# Tuning a nanobody against a CENP-V/GFA domain protein

The target is a CENP-V/GFA domain-containing protein from Gammaproteobacteria, and the sequence used here may be just one domain of it. Its site combines strands and loops, mixing hydrophobic side chains with several lysines. All structures and binding effects here are computed rather than measured, and may be mistaken.

Target sequence: MKIHASCSCTKVQFESEIEPVIQLCCHCLDCQDALQADYAEIAFFKISSAKWSGATESKNYVADSGSRTRREQCAECSTVMFDRSEGFPKLIGVMMAQIKPPFSSEPACHVYIKDKQAKVLIPDGIKTYEKGIS

Starting nanobody: QVQLVESGGGLVQSGDSLRLSCTASGRSIEFYNMGWYRQAPGKRRELVADIFVGGGTYYADSVKGRFTISRDNTKDTVYLQMNSLKPEDTAVYYCNAEDLHSTDEYWGKGTQVTVSS

The two are predicted to dock like this:
């Protein structure tokens, strides 16, 4: 089954032949700011099994871990689409909100909970990390 | 460094089942994508099945519905349950570990599976 994602205006497209390597919720301040949300849900796919197209604009930032990350948004509609991180060099992160059904969110962990908003509750039994996965 | 040791290969008849195991030492497999590959004589090594850090799986079309990959991170072991074996499944089967955080990957020495008609 192919997994498909697109920006709101559909000019940026993504597909993968293979399920994500990991899905996670990232609570870092950069994610909160970029998505204007309590956290980002991101699915990380193997670059080698994925294709994407369409014009994007990027911002670069350095996570508390020291890893550089490129965040990409659609050049036309500004939908945040991708994260490319030094911490996962073979993977591309895709915002879960942009992935089409029937694919469903099953996060394996929460990361950067040092920045988590107090109102957000994380169910017992899900792994959490103060910073990135380690 | 991660060292991978496969076991469970052997000679079986067409239609039989076999379970391969791959045990890792040196590091926990928790943050590794694990996979099984196979290579028949005179052929390229091909992917059989992957199981990812997050639990997702992938199977080659030739084995879908017959083979099942699973992992037990507490035992640092990955398994390949092979059902309805065919002579075309005859190969050396290799375990692979791919690090989540780098480009490093590791290979076992392989275990022979031979399926006679």
């Amino acid at each position: 089954m192919k997994i498909h994602a697109s920006c709101s205006c559909t000019k940026v497209q993504f597909e993968s032949e293979i399920e994500p390597v990991i899905q996670l919720c990232c609570h870092c301040l950069d994610c909160q700011d970029a998505l204007q949300a309590d956290y980002a849900e991101i699915a990380f796919f193997k670059i080698s099994s994925a294709k994407w197209s369409g014009a994007t604009e990027s911002k670069n930032y350095v996570a508390d871990s020291g890893s550089r990350t490129r965040r990409e948004q659609c050049a036309e509609c500004s939908t945040v689409m991708f994260d490319r991180s030094e911490g996962f060099p073979k993977l591309i992160g895709v915002m879960m909100a942009q992935i089409k059904p029937p694919f469903s969110s099953e996060p394996a962990c929460h990361v950067y909970i040092k920045d988590k908003q107090a109102k957000v509750l994380i169910p017992d039994g899900i792994k959490t990390y103060e910073k990135g996965i380690s | 460094q991660v060292q991978l040791v496969e076991s469970g290969g052997g000679l079986v008849q067409s239609g039989d089942s076999l379970r391969l195991s791959c045990t890792a030492s040196g590091r926990s497999i928790e943050f590794y994508n694990m996979g099984w590959y196979r290579q028949a004589p005179g052929k390229r090594r091909e992917l059989v099945a992957d199981i990812f850090v997050g639990g997702g799986t992938y199977y080659a079309d030739s084995v879908k519905g017959r083979f099942t990959i699973s992992r037990d991170n507490t035992k640092d072991t990955v398994y390949l349950q092979m059902n309805s074996l065919k002579p075309e499944d005859t190969a050396v089967y290799y375990c692979n570990a791919e690090d989540l955080h780098s480009t490093d990957e590791y290979w076992g020495k392989g275990t022979q599976v031979t399926v006679s008609s």

Residues are numbered sequentially along each chain, without an antibody numbering scheme. Mutations are always in the nanobody, mostly in or near its binding loops, CDR1 to CDR3. Each mutant is built on and compared with the working design, the best one so far.

## 1. What do leucine in place of Val53 and arginine in place of Gly54 do?

In CDR2, Val53 grazes the target's Val21 and Ile22, while Gly54 makes a backbone-to-backbone hydrogen bond with Val21. The mutant is a much poorer predicted binder, with no reliable placement on the target. Larger side chains may crowd this close approach, though either mutation could be responsible.

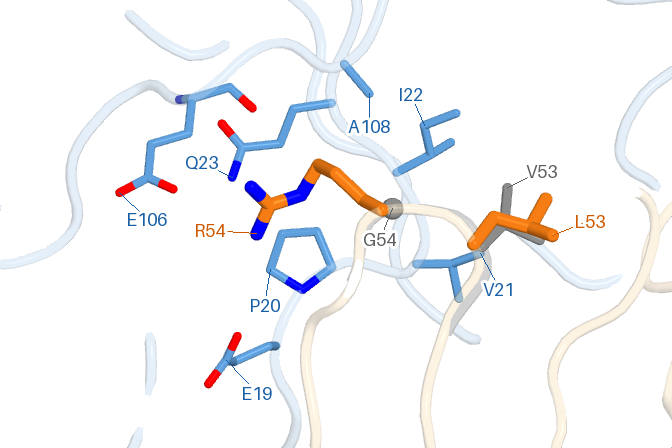
Leu53 and Arg54, laid onto the earlier design's pose near target Pro20, Val21 and Ile22, with old side chains gray, new ones orange and target residues blue. The close-ups each come from a single predicted structure, whose polar contacts are dashed; the text counts only contacts that most of the models share.

## 2. How about lysine in place of Asn33 and glycine in place of Ser102?

Asn33 in CDR1 rests against target Val21, and Ser102 in CDR3 brushes target Pro89 and Lys90. Predicted affinity decreases sharply, and the binding mode becomes uncertain. The new lysine might be repelled by the target's nearby Lys46, or the glycine might loosen CDR3.

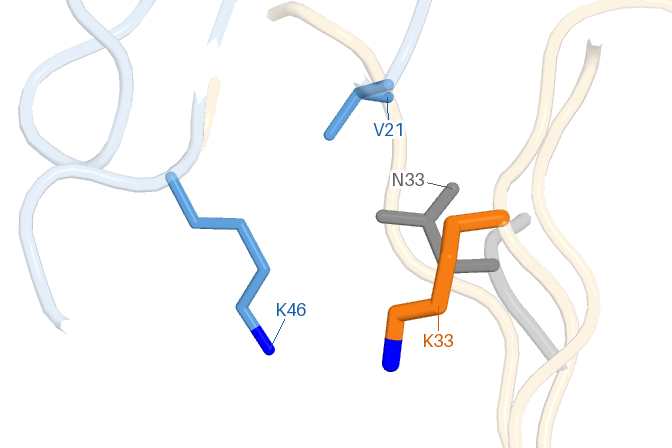
Lysine in place of Asn33, beside target Val21 and Lys46.

## 3. What happens with tryptophan in place of Glu98?

Glu98 in CDR3 forms salt bridges with target Lys46 and Lys90, and also lies against Lys90. This mutant is a poorer predicted binder. Tryptophan packs against target Lys46 and Leu91, but the bridges are gone, and the nanobody's His101 stops packing against target Ile133. The new packing apparently cannot replace a complementary charge.

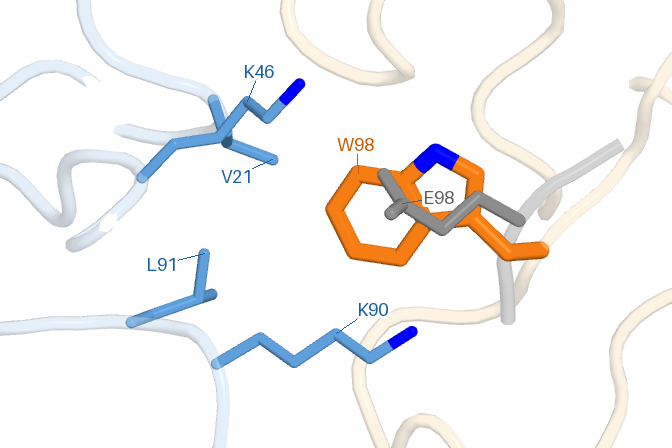
Tryptophan in place of Glu98, with target Val21, Lys46, Lys90 and Leu91.

## 4. How do glutamine in place of Phe31 and valine in place of Thr57 fare?

Phe31 in CDR1 leans on target Ile133 and Ser134, while Thr57 in CDR2 only skims target Glu19. Predicted affinity decreases, and no dependable pose emerges. Polar glutamine may be a weak partner for isoleucine, but the valine could also contribute.

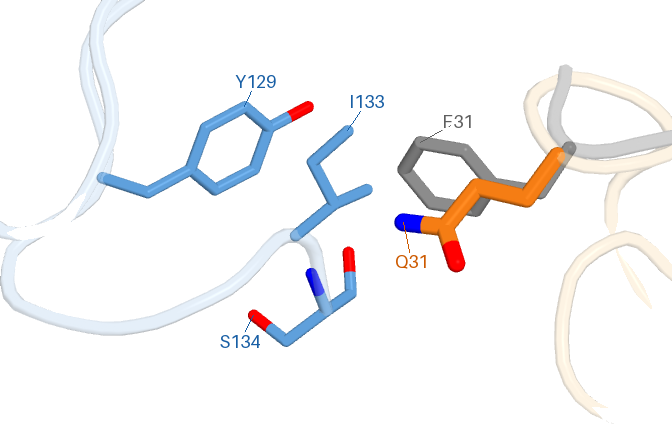
Glutamine in place of Phe31, near target Tyr129, Ile133 and Ser134.

## 5. What about isoleucine in place of Asn33 and asparagine in place of Phe52?

Both original residues touch target Val21, and Phe52 in CDR2 also covers target Ile18. The result is a much poorer predicted binder without a well-defined pose. Removing the ring from this hydrophobic patch is a plausible cause, although the pair hides each mutation's share.

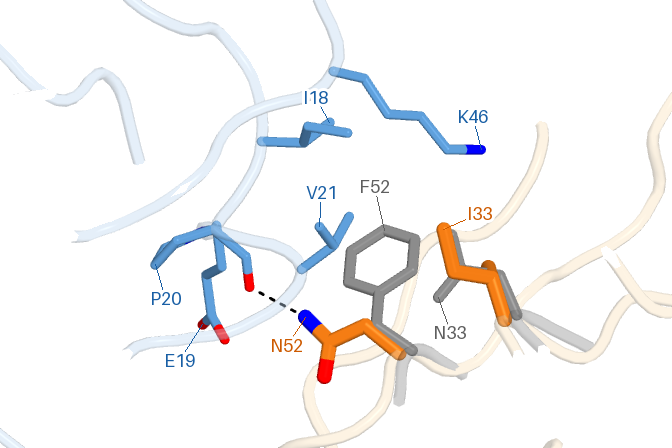
Isoleucine in place of Asn33 and asparagine in place of Phe52, near target Ile18, Val21 and Lys46.

## 6. What does threonine in place of Phe52 do alone?

This time only the ring lying across target Ile18 and Val21 changes. Predicted affinity decreases steeply, and the nanobody has no convincing placement. The loss belongs to position 52, probably because threonine is too small and polar to cover the patch.

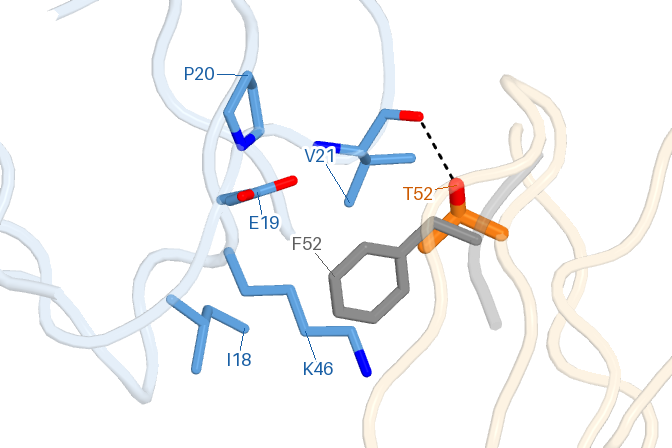
Threonine in place of Phe52, facing target Ile18 through Val21, and Lys46.

## 7. How does tyrosine in place of Glu98 compare?

The glutamate bridging target Lys46 and Lys90 gives way to a ring with a hydroxyl group. The mutant is a far poorer predicted binder, and its pose is unresolved. Like tryptophan, tyrosine is bulky and uncharged, which likely suits these lysines badly. The contacts do not explain why it fares worse than tryptophan.

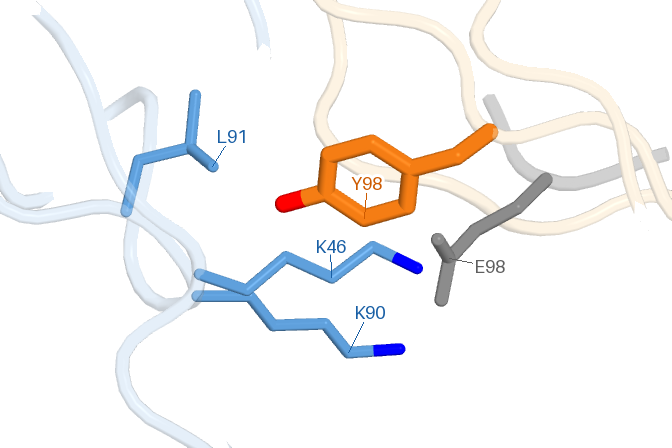
Tyrosine in place of Glu98, near target Lys46, Lys90 and Leu91.

## 8. What follows from asparagine in place of Leu100?

Leu100 in CDR3 nestles against target Phe88. With this mutation, predicted affinity decreases. Asparagine touches Phe88 and target Leu91, and the nanobody's Val53 settles against target Ile22. However, Glu30 loses its salt bridge to target Lys127, Phe31 leaves target Ile133, and His101 loses its hydrogen bond to that residue's backbone. A polar group in these hydrophobic surroundings may shift the whole fit.

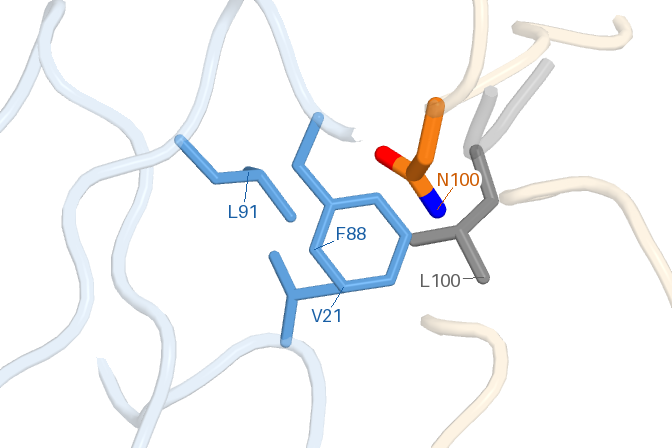
Asparagine in place of Leu100, among target Val21, Phe88 and Leu91.

## 9. What comes of leucine in place of Phe52 and serine in place of Thr103?

Phe52 covers target Ile18 and Val21, while Thr103 in CDR3 contacts target Lys90. This is a much poorer predicted binder, lacking a trustworthy pose. Leucine is hydrophobic, so the ring's size and flatness may matter too, though the serine prevents a firm conclusion.

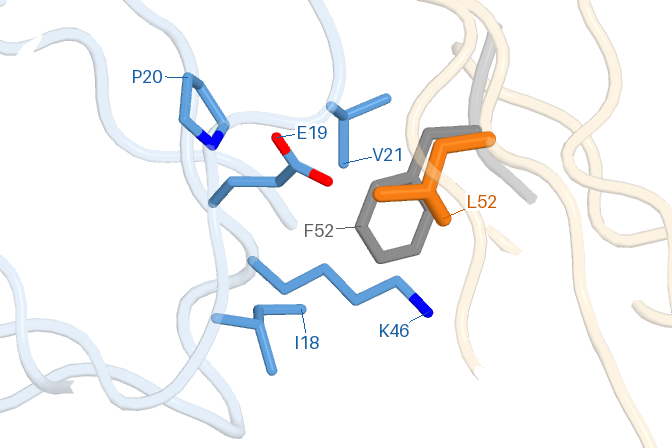
Leucine in place of Phe52, near target Ile18, Val21 and Lys46.

## 10. And lysine in place of Gly56, with isoleucine in place of Leu100?

Gly56 in CDR2 just reaches target Glu19, and Leu100 meets target Phe88. Predicted affinity decreases. Lys56 lies against Glu19 and forms a salt bridge with target Glu106, Ile100 still touches Phe88, and Phe52 gains contact with target Pro20. Meanwhile, the nanobody's Asp50 loses its bridge to target Lys46. Isoleucine's branching may fit less well, but neither mutation is isolated.

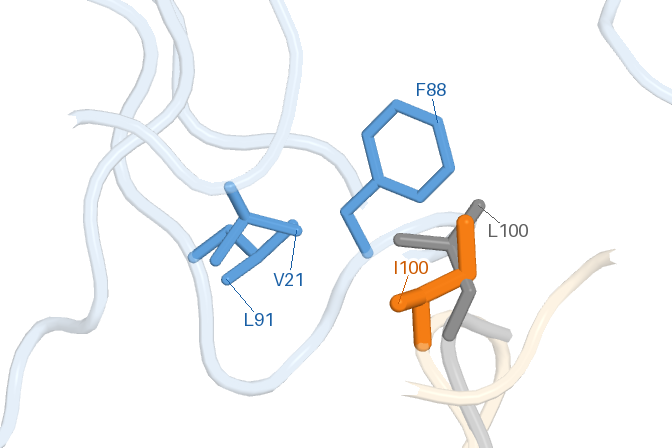
Isoleucine in place of Leu100, among target Val21, Phe88 and Leu91.

## 11. What is the effect of asparagine in place of Gly54?

Gly54 hydrogen-bonds to target Val21, backbone to backbone. On its own, this mutation makes a far poorer predicted binder with no credible pose. Together with the arginine mutant, it suggests that this spot needs glycine's small size or backbone flexibility.

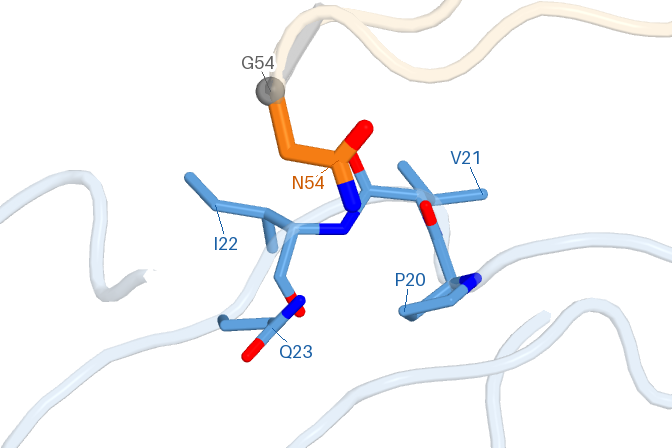
Asparagine in place of Gly54, laid onto the earlier design's pose beside target Pro20 through Gln23.

## 12. Where does leucine in place of Phe31 lead?

Phe31 sits against Ile133 and Ser134 at the end of the target chain. Predicted affinity increases, and this mutant becomes the working design. Leucine keeps only the Ile133 contact, while in CDR3 Leu100 gains target Ile22 and Ser102 gains target Lys90. Glu98 loses its bridge to target Lys46, and neither it nor Thr103 now packs against Lys90. A smaller but still hydrophobic residue may let the loops seat more comfortably.

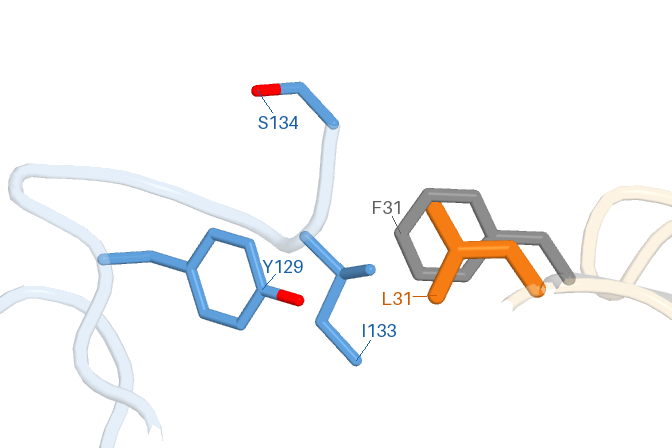
Leucine in place of Phe31, near target Tyr129, Ile133 and Ser134.

## 13. What do threonine in place of Ser28 and asparagine in place of Gly56 bring?

Ser28 in CDR1 has no lasting target contact, and Gly56 grazes target Glu19. The mutant is a better predicted binder, so both mutations carry forward. Thr28 also makes no consistent contact, whereas Asn56 packs against Glu19 and hydrogen-bonds to the backbone of target Pro20. Asp50 loses its bridge to target Lys46. The new hydrogen bond could explain the gain, but asparagine is not tested alone.

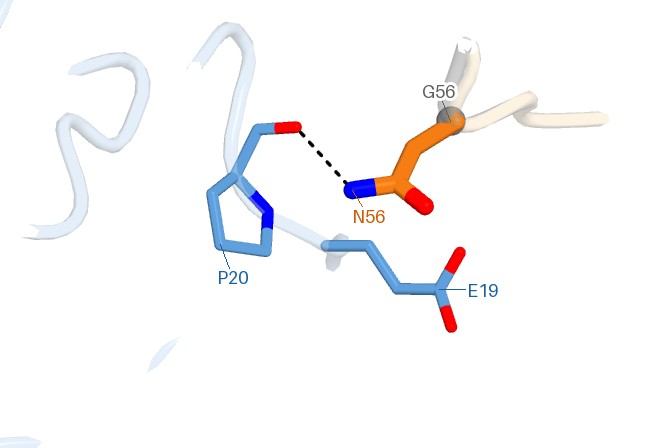
Asparagine in place of Gly56, beside target Glu19 and Pro20.

## 14. What does aspartate in place of Glu30 do?

Glu30 in CDR1 forms a salt bridge with target Lys127. Predicted affinity is essentially unchanged, and the working design keeps glutamate. The shorter aspartate makes the same bridge, suggesting that either length can reach this lysine.

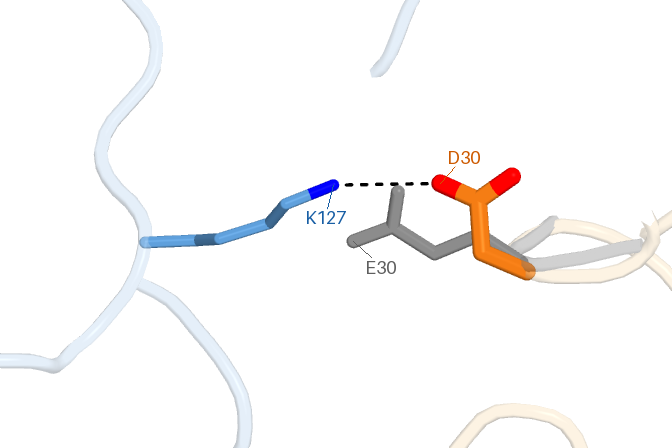
Aspartate in place of Glu30, beside target Lys127.

## 15. How does asparagine in place of Tyr58 turn out?

Tyr58 in CDR2 rests on target Ile18. The mutant is a better predicted binder and becomes the working design. Asparagine touches the same isoleucine, so the contacts leave the gain unexplained.

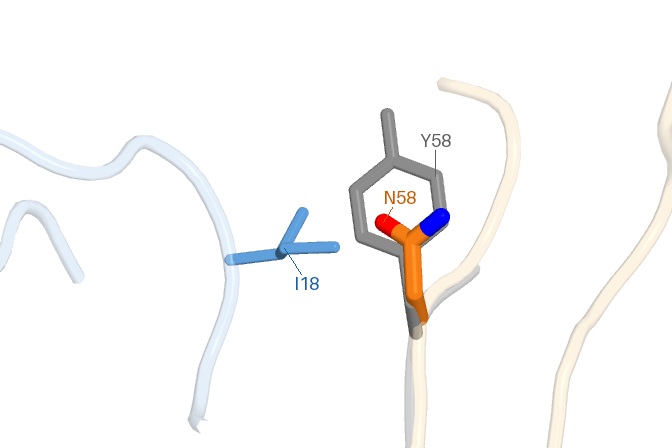
Asparagine in place of Tyr58, beside target Ile18.

## What this target wants from a binder

The best design overall carries Thr28, Leu31, Asn56 and Asn58. It is a far better predicted binder than the starting nanobody, with a confidently modelled interface.

Final nanobody: QVQLVESGGGLVQSGDSLRLSCTASGRTIELYNMGWYRQAPGKRRELVADIFVGGNTNYADSVKGRFTISRDNTKDTVYLQMNSLKPEDTAVYYCNAEDLHSTDEYWGKGTQVTVSS

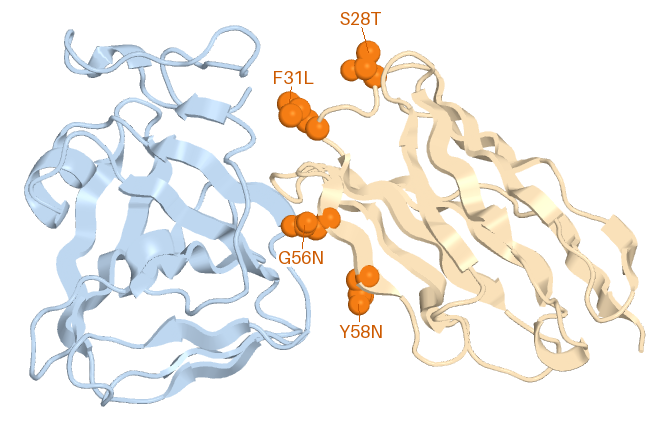
The final complex, with the target pale blue, the nanobody pale orange and side chains that differ from the start shown as orange spheres.

In CDR2, the predictions favor phenylalanine at 52 over target Ile18 and Val21, and glycine at 54 for the backbone hydrogen bond to Val21. Small polar asparagines suit 58 and, apparently, 56, which reaches the target's Pro20 backbone. In CDR1, they favor leucine at 31 against target Ile133, and either acidic residue at 30 opposite target Lys127.

In CDR3, they favor glutamate at 98 for target Lys90, and leucine at 100 against target Ile22, Phe88 and Ile133. His101 hydrogen-bonds to the target backbone at Gly87 and Ile133, and Ser102 meets target Pro89 and Lys90, though neither is varied alone.

The predictions argue against shrinking Phe52, adding a side chain at 54, putting a bulky ring at 98 or making 100 polar. Salt bridges to target Lys46 appear dispensable, since predicted affinity increases even as they disappear.